User: What chemical problem does this site pose for an antibody?

Advisor: It mixes greasy and charged surfaces at close range. The target, a LOR/SDH bifunctional enzyme conserved domain-containing protein from Acidimicrobiia, presents a loop, a helix and a strand where leucines and isoleucines lie among aspartates and a lysine. A binder has to cover the hydrocarbon while leaving the charges with partners or water.

User: Here is the target: MTAARAKLELEGHIIDSLLLAKVLDEILDAGADYQILDVVIGRARGDHSRALLALTHPEGAGALDALCSRLAGHGVRRIPDG

And here is the starting antibody Fv: VH: DVQLQESGPSLVKPSQTLSLTCSVTGDSVSRRAWSWIRKFPGNRLEYMGYVLSERITYYNPSLKSRISITRDTSKNQYYLDLNSVTTEDTATYYCANLLRAYWGQGTLVTVSA VL: DIVLTQSPATLSVTPGNSVSLSCRASQSVGNNLHWYQQKSHESPRLLIKFASKLESGIPSRFSGSGSGTDFTLSINSVETEDFGMYFCQQDYPYTVTFGGGTKLEIK

Modelled complex:
């Protein structure tokens, strides 16, 4: 079984909410792993912050797609590979 | 099994900094958000904040100017620093991973002259 | 902040009787309402997650119901070990608040 990978983007009130924490817990609870590739912090509370994540799912593309669909409920967007 | 244990002083004088340590076993401090929560006399609970990384922290706005939550991944510990305490900060302090419902035993900190 | 109001503040009950505890949110939290029990000198214990899902290891005499703004924790046939504090907690969408608690005590 070949691990599947995706890049995800999360934008919003990352540093003033539980948003990122919930996303990362859901990834780990699904048996997947992540790396935080970049974080851009807004200068004020009204400014959005952005996080770029690499996601690896050892159970393959089907499991990855299911996880990404669930994460979309938090506003997480999958970035197409180029 | 995940275990969290608070440590630090039980008595702090007004205007000083309250500093607590949470030691975590059974899970990694580097991979999840880790929280501090306190319970006041009279049983009111207050969520204080979390640390996820050196750049990603959350602090309750009521505490924002006074609170710092940090971590040391090599020791698998995270910390609470609450500056300029008053008697109103007397409470039982818990470390927690709230989203997974893991709580430490709690430590009573009394702020008294 | 979303305010959670629990009622009653204190509930006296004879063991064997059933009770219901109320939690009201100042705005909708969907099903993101969780119930904790805290006995004297113990840490909080999760009873019910997502309004109605019983946590593993919790006796089936505990149940939860509600959605949106009105939530209920029910205890069927209260046992002596059930006395203590009960808190509701919300995390919707991404902030955390707790209710003021209900003290369950022996009548």
């Amino acid at each position: 079984m070949t691990a599947a990978r995706a890049k995800l983007e999360l934008e919003g009130h990352i540093i003033d909410s539980l948003l990122l924490a919930k996303v990362l817990d859901e990834i780990l609870d699904a048996g997947a792993d992540y790396q935080i590739l970049d974080v851009v912090i807004g200068r004020a509370r009204g400014d959005h912050s952005r996080a770029l994540l690499a996601l690896t799912h050892p159970e393959g593309a089907g499991a990855l797609d299911a996880l990404c669909s669930r994460l979309a409920g938090h506003g997480v967007r999958r970035i197409p590979d180029g | 099994d995940v275990q969290l244990q608070e440590s630090g002083p039980s008595l702090v004088k007004p205007s000083q900094t309250l500093s607590l340590t949470c030691s975590v076993t059974g899970d990694s401090v580097s991979r999840r958000a880790w929280s501090w929560i306190r319970k006041f006399p009279g049983n009111r609970l207050e969520y204080m904040g979390y640390v996820l990384s050196e750049r990603i922290t959350y602090y309750n706005p009521s505490l924002k100017s006074r609170i710092s939550i940090t971590r040391d991944t090599s020791k698998n510990q995270y910390y609470l620093d609450l500056n300029s305490v008053t008697t109103e900060d007397t409470a039982t302090y818990y470390c927690a991973n709230l989203l997974r419902a893991y709580w430490g035993q709690g430590t009573l900190v009394t702020v008294s002259a | 902040d979303i305010v959670l109001t629990q009622s009653p503040a204190t509930l006296s009950v004879t063991p064997g009787n059933s009770v219901s505890l109320s939690c009201r949110a100042s705005q909708s939290v969907g099903n993101n309402l969780h119930w904790y029990q805290q006995k004297s000198h113990e840490s909080p214990r999760l009873l019910i997650k997502f309004a109605s899902k019983l946590e593993s290891g919790i006796p089936s005499r505990f149940s939860g119901s509600g959605s949106g703004t009105d939530f209920t924790l029910s205890i069927n046939s209260v046992e002596t070990e059930d006395f203590g504090m009960y808190f509701c907690q919300q995390d919707y969408p991404y902030t955390v608040t707790f209710g003021g608690g209900t003290k369950l005590e022996i009548k």

How should I read the outcomes?

Advisor: Every structure and binding effect is computed, not measured, and reflects how a structure prediction model judges the interface. Each mutant is built on and compared with the reference, the best design so far. H: and L: mark the antibody's heavy and light chains, numbered sequentially along each; residues without a prefix belong to the target.

User: What does H:Arg31Lys/L:Thr95Ser do?

Advisor: Predicted affinity rises sharply, and this mutant becomes the reference. In CDR-H1, H:Lys31 retains arginine's salt bridge to Asp33 and packing on Leu28 and Tyr34, though not its hydrogen bonds with Tyr34. In CDR-L3, where threonine only grazes Leu18, L:Ser95 forms a backbone-to-backbone hydrogen bond with Asp16. H:Tyr50 shifts its hydrogen bonding toward the Ile15 backbone, while H:Ile56 reaches Ile36 and H:Tyr58 reaches Ile15. The interface seems to settle differently, but neither substitution can be credited alone.

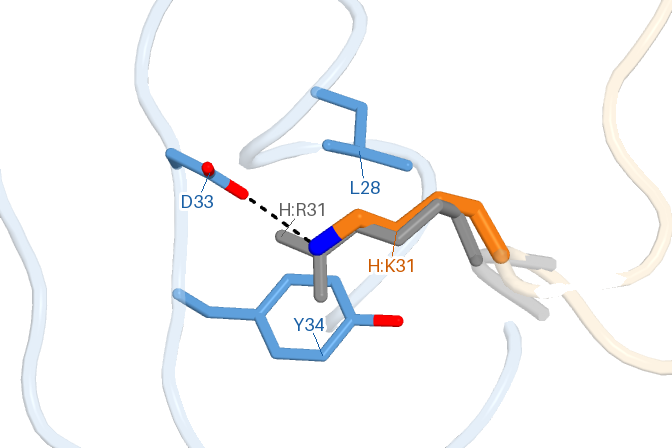
H:Arg31Lys beside Leu28, Asp33 and Tyr34, with the old side chain gray, the new one orange and target residues blue. Dashes in these pictures mark polar contacts in a single prediction; the text goes by what most predictions agree on, which may be fewer bonds.

User: And H:Arg100Thr/L:Asn32Asp?

Advisor: The pair is predicted to be neutral, so the reference stays. Threonine gives up the salt bridge from CDR-H3 to Asp29 and merely brushes Asp25. In CDR-L1, aspartate turns a hydrogen bond to Lys22 into a salt bridge. The changes may offset each other, or both may matter little.

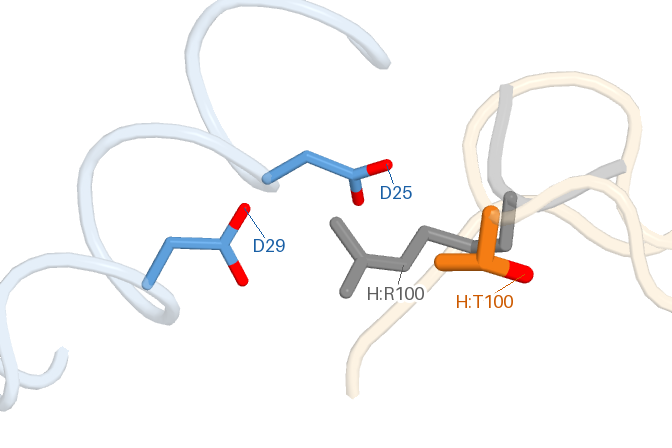
H:Arg100Thr with Asp25 and Asp29.

User: What about H:Leu99Ser/L:Tyr94His?

Advisor: This mutant ranks far worse. H:Leu99 rests against Leu18, Ala21 and Lys22, whereas serine offers a hydrogen bond to Asp25 instead. L:His94 lies against Asp16 rather than tyrosine's partner, His13, and L:Asp91 loses its backbone bond with Leu18. Uncovering the helix's nonpolar surface is a plausible cost, though the histidine may contribute.

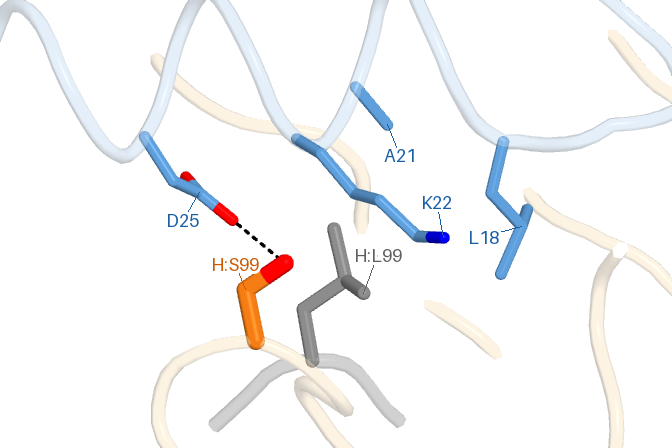
H:Leu99Ser with Leu18, Ala21, Lys22 and Asp25.

User: How does H:Leu99Val/L:Pro93Thr fare?

Advisor: Predicted affinity hardly moves. Valine lets go of Leu18 but still covers Ala21 and Lys22 and adds Asp25, suggesting that a smaller aliphatic group suffices. L:Thr93, like proline, only skims the loop around His13 and Ser17. The L:Asp91 backbone bond disappears here too, so its loss alone is unlikely to explain the previous drop.

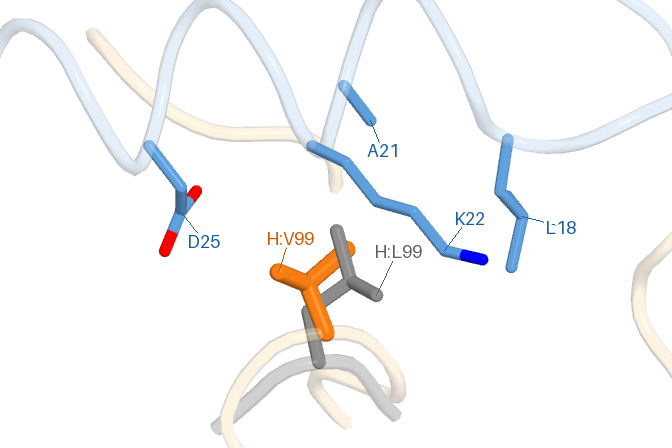
H:Leu99Val with Leu18, Ala21, Lys22 and Asp25.

User: What happens with H:Val29Ile/L:Tyr94Ser?

Advisor: It is predicted to be beneficial and becomes the new reference. Neither valine nor isoleucine at H:29 makes lasting contact with the target. L:Ser94 gives up tyrosine's packing on His13 and sits lightly by Asp16 and Ser17, while L:Tyr92 gains packing on Ser17. Removing a ring might let CDR-L3 settle, or isoleucine might support CDR-H1, but the contacts do not clearly explain the gain.

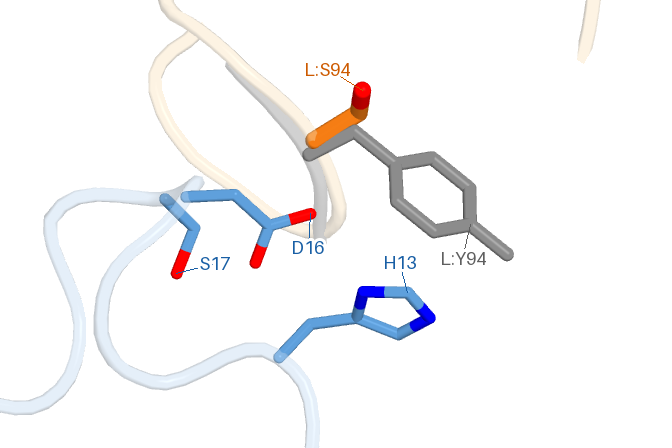
L:Tyr94Ser with His13, Asp16 and Ser17.

User: What comes of H:Tyr58His/L:Ser94Thr?

Advisor: It ranks level with the reference. In CDR-H2, histidine's smaller ring lies against Ile15 and Asp16 just as tyrosine's does, and L:Thr94 stays as peripheral as serine. H:Ile56 trades Ile36 for Ile15, exchanging one greasy partner for another.

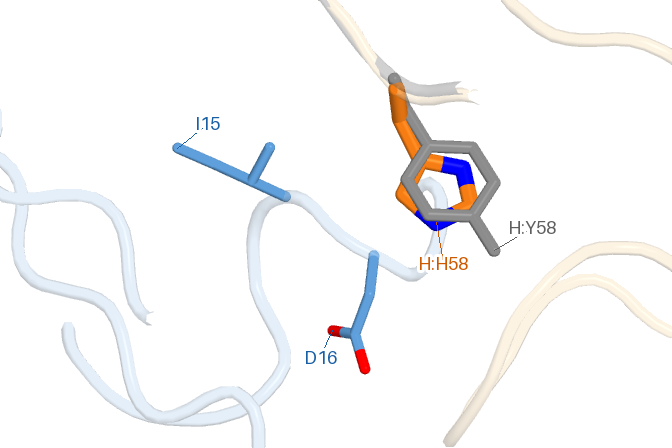
H:Tyr58His with Ile15 and Asp16.

User: And H:Arg100Lys/L:Asn32Asp?

Advisor: The predicted effect is neutral. Lysine preserves the salt bridge to Asp29, and L:Asp32 again pairs with Lys22. Since this aspartate gives a neutral result alongside either lysine or threonine, the charge at H:100 appears to count for little.

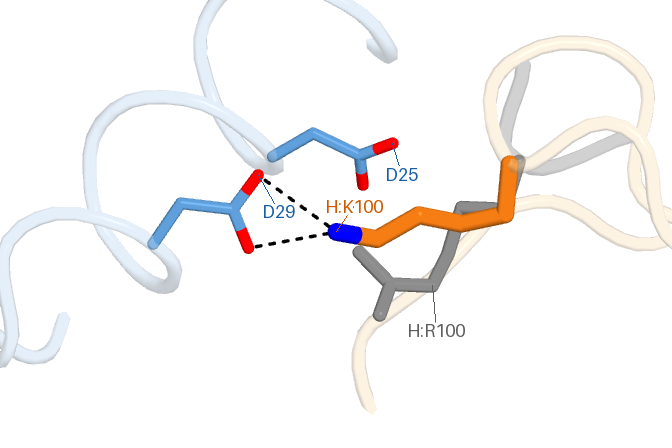
H:Arg100Lys with Asp25 and Asp29.

User: What does H:Ile56Trp/L:Val96Met do?

Advisor: Predicted affinity falls. H:Ile56 sits on the strand residues Ile36 and Val39; tryptophan keeps Val39 but swaps Ile36 for Ile15. L:Met96 retains valine's contact with Leu18 and extends to Ser17. Both replacements are larger and may fit less comfortably, although the contacts reveal no clear cause.

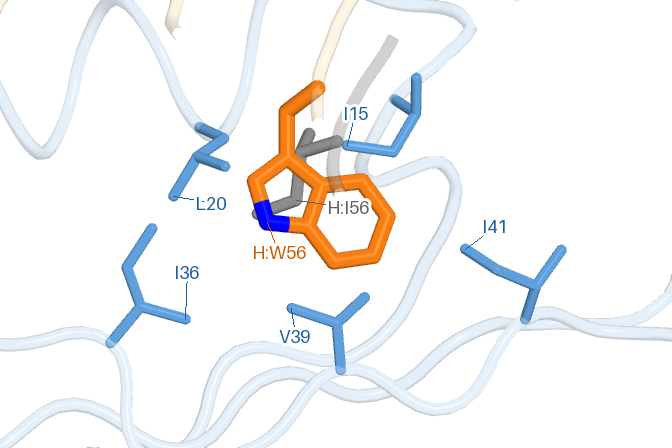
H:Ile56Trp among Ile15, Leu20, Ile36, Val39 and Ile41.

User: How about H:Leu99Ile/L:Asp91Glu?

Advisor: The ranking is essentially unchanged. Isoleucine behaves like valine, leaving Leu18 and covering Ala21, Lys22 and Asp25. L:Glu91 keeps aspartate's backbone bond with Leu18 and salt bridge to Lys22, so either acid seems to serve. H:Arg32 loses its bridge to Asp29 while H:Arg100 gains one to Asp25, hinting that these charges can rearrange.

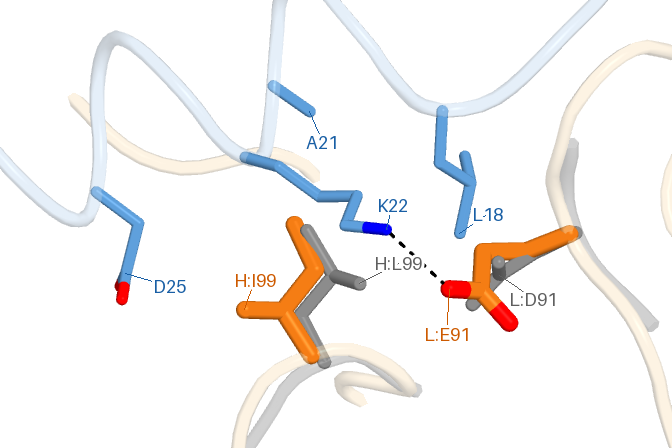
H:Leu99Ile/L:Asp91Glu with Leu18, Ala21, Lys22 and Asp25.

User: What is the outcome for H:Leu52Phe/L:Tyr92Phe?

Advisor: This combination is predicted to be deleterious. H:Leu52 touches both Leu20 and Leu24, but phenylalanine reaches only Leu24. L:Phe92 preserves tyrosine's packing on Ser17 and Leu19. In CDR-H1, H:Arg32 loses Leu28 and Asp29, and H:Lys31 loses a hydrogen bond to the Tyr34 backbone that the current reference has. A rigid ring at H:52 may displace this neighboring loop, though that substitution is not tested alone.

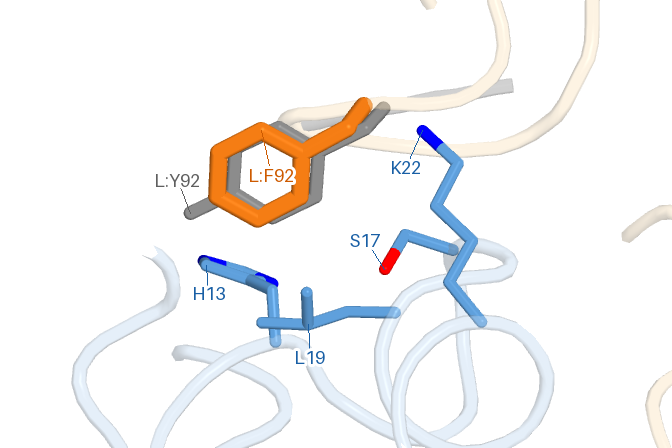
L:Tyr92Phe with His13, Ser17, Leu19 and Lys22.

User: And H:Arg32Tyr/H:Leu52Pro?

Advisor: It ranks much worse, and the model cannot place the antibody with confidence, so new contacts are unknown. In the reference, H:Arg32 pairs with Asp25 and Asp29 and leans on Leu28, while H:Leu52 covers Leu20 and Leu24. Tyrosine removes the charge, and proline shortens the side chain and constrains the backbone. Either could undermine the hold on the helix.

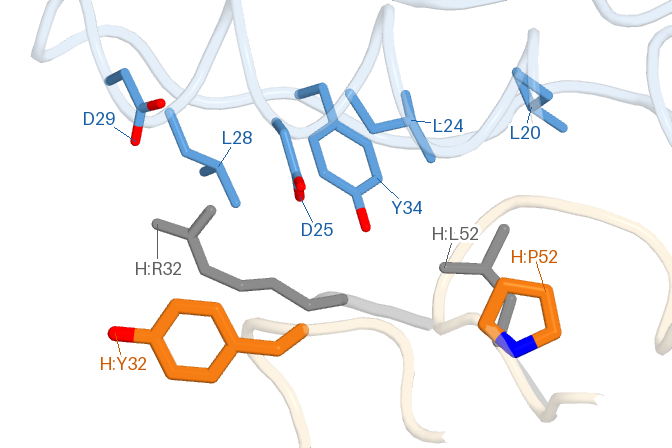
H:Arg32Tyr/H:Leu52Pro laid onto the reference pose, with Leu20, Leu24, Asp25, Leu28, Asp29 and Tyr34.

User: What about L:Tyr92Gly/L:Ser95Val?

Advisor: Predicted affinity holds about steady. Glycine abandons the packing on Leu19 and scarcely meets Ser17, and valine loses the backbone bond with Asp16. H:Leu98 and H:Leu99 also leave Leu18. New contacts from L:Asp91 to Lys22 and from H:Ile56 to Leu20 may compensate; this stretch of CDR-L3 looks adaptable.

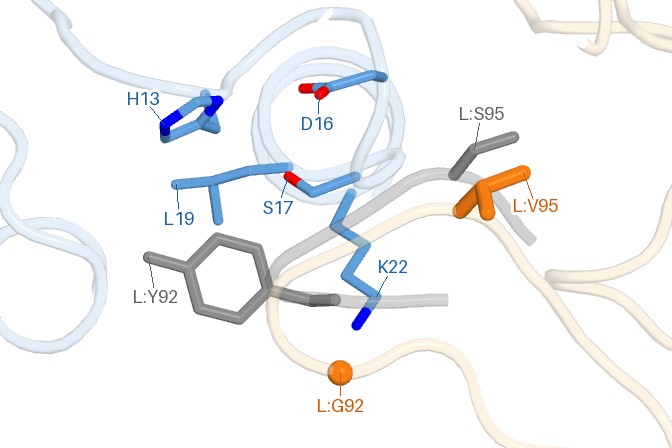
L:Tyr92Gly/L:Ser95Val with His13, Asp16, Ser17, Leu19 and Lys22.

User: How does H:Ile56Phe/H:Leu99Gln compare?

Advisor: Predicted affinity drops steeply. Phenylalanine keeps isoleucine's partners, Ile36 and Val39. Glutamine leaves Leu18 and Ala21 and lies against Lys22 and Asp25, while several light-chain contacts vanish. Both polar replacements at H:99 lose Ala21, which the tolerated valine and isoleucine keep. That suggests a need for hydrocarbon there, without clearing the phenylalanine of blame.

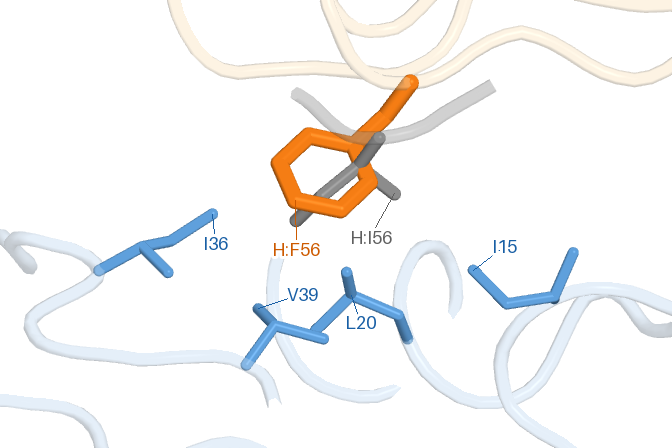
H:Ile56Phe among Ile15, Leu20, Ile36 and Val39.

User: What does H:Tyr58Phe/L:Ser95Thr do?

Advisor: It ranks neither better nor worse. Phenylalanine still rests on Ile15 and Asp16, so tyrosine's hydroxyl seems dispensable. Threonine, the starting residue at L:95, keeps the backbone bond with Asp16, showing that this bond does not require serine in the modelled complex.

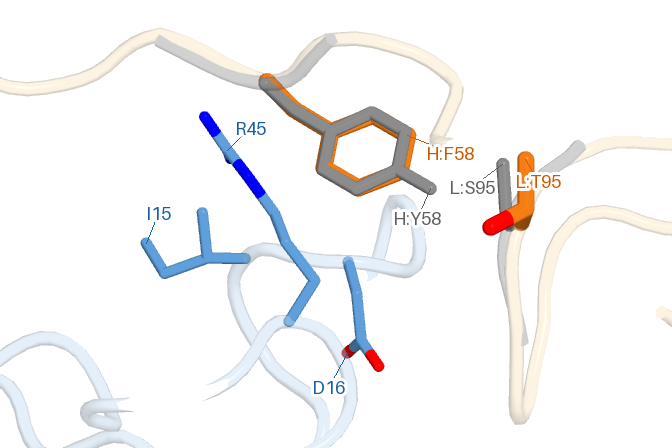
H:Tyr58Phe/L:Ser95Thr with Ile15, Asp16 and Arg45.

User: And H:Ile56Arg/H:Tyr58Lys?

Advisor: The prediction is strongly deleterious, with no reliable binding geometry to inspect. The original side chains cover Ile36, Val39, Ile15 and Asp16. Despite that aspartate, the surface is mostly nonpolar, and placing neighboring positive charges against it probably costs too much in lost hydration.

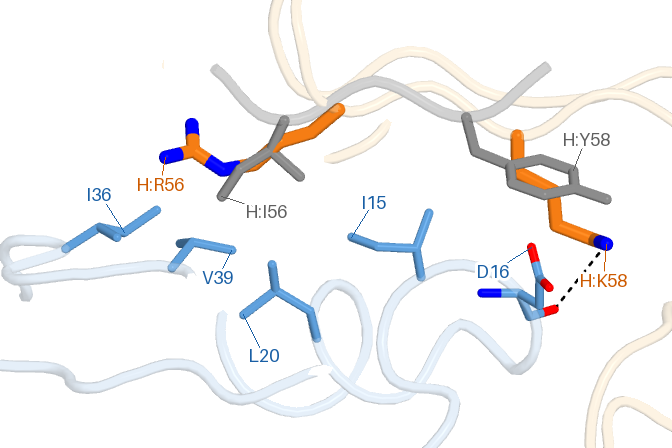
H:Ile56Arg/H:Tyr58Lys with Ile15, Asp16, Leu20, Ile36 and Val39.

User: What happens with H:Arg32Pro/H:Tyr50Trp?

Advisor: The mutant ranks far below the reference. Proline touches Ala21, Leu24 and Asp25 but cannot replace arginine's salt bridges, and adjacent H:Lys31 loses its bonds to Asp33 and Tyr34. H:Trp50 still hydrogen-bonds to the Ile15 backbone, but packs on Ala21 instead of Leu18. Disruption of CDR-H1 is a likely cause, and the bulkier ring may add to it.

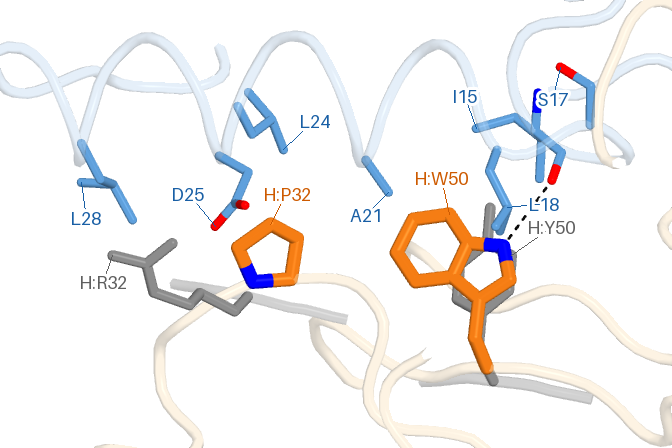
H:Arg32Pro/H:Tyr50Trp with Ile15, Ser17, Leu18, Ala21, Leu24, Asp25 and Leu28.

User: Which design comes out best overall?

Advisor: The one carrying H:Val29Ile/H:Arg31Lys/L:Tyr94Ser/L:Thr95Ser, which ranks far better than the start and has a confidently predicted interface. Its sequence is: VH: DVQLQESGPSLVKPSQTLSLTCSVTGDSISKRAWSWIRKFPGNRLEYMGYVLSERITYYNPSLKSRISITRDTSKNQYYLDLNSVTTEDTATYYCANLLRAYWGQGTLVTVSA VL: DIVLTQSPATLSVTPGNSVSLSCRASQSVGNNLHWYQQKSHESPRLLIKFASKLESGIPSRFSGSGSGTDFTLSINSVETEDFGMYFCQQDYPSSVTFGGGTKLEIK

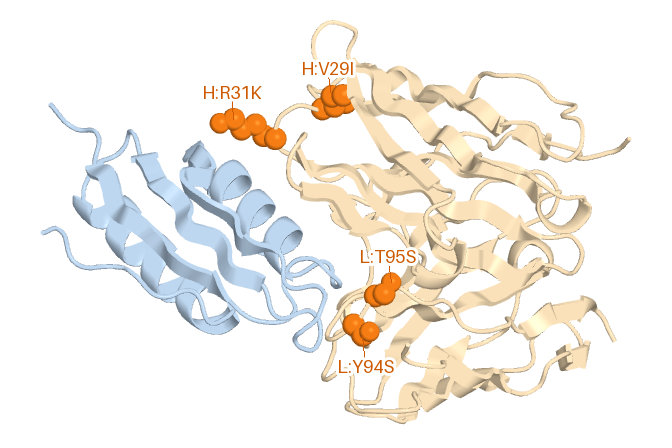
The final complex, with the target pale blue, the binder pale orange and side chains that differ from the start as orange spheres.

User: What does this target want from a binder?

Advisor: The predictions favor positive charges in CDR-H1 next to compact hydrophobic contacts, although paired substitutions leave each position's role an inference. H:Lys31 meets Asp33 and Tyr34, and H:Arg32 meets Asp25 and Asp29. Aliphatic side chains suit the greasy surfaces: leucine at H:52 for Leu20 and Leu24, isoleucine at H:56 for Ile36 and Val39, and leucine, isoleucine or valine at H:99 over Ala21.

Along the target's loop, the favored arrangement has H:Tyr50 bonding to the Ile15 backbone, a ring at H:58, and L:Val96 on Leu18. Either acid at L:91 pairs with Lys22, and serine or threonine fits L:94. There is more freedom at H:100, L:32, L:92, L:93 and L:95.

The predictions argue against polar residues at H:99, positive charges at H:56 and H:58 together, large rings at H:52 or H:56, proline at H:52, and giving up H:Arg32.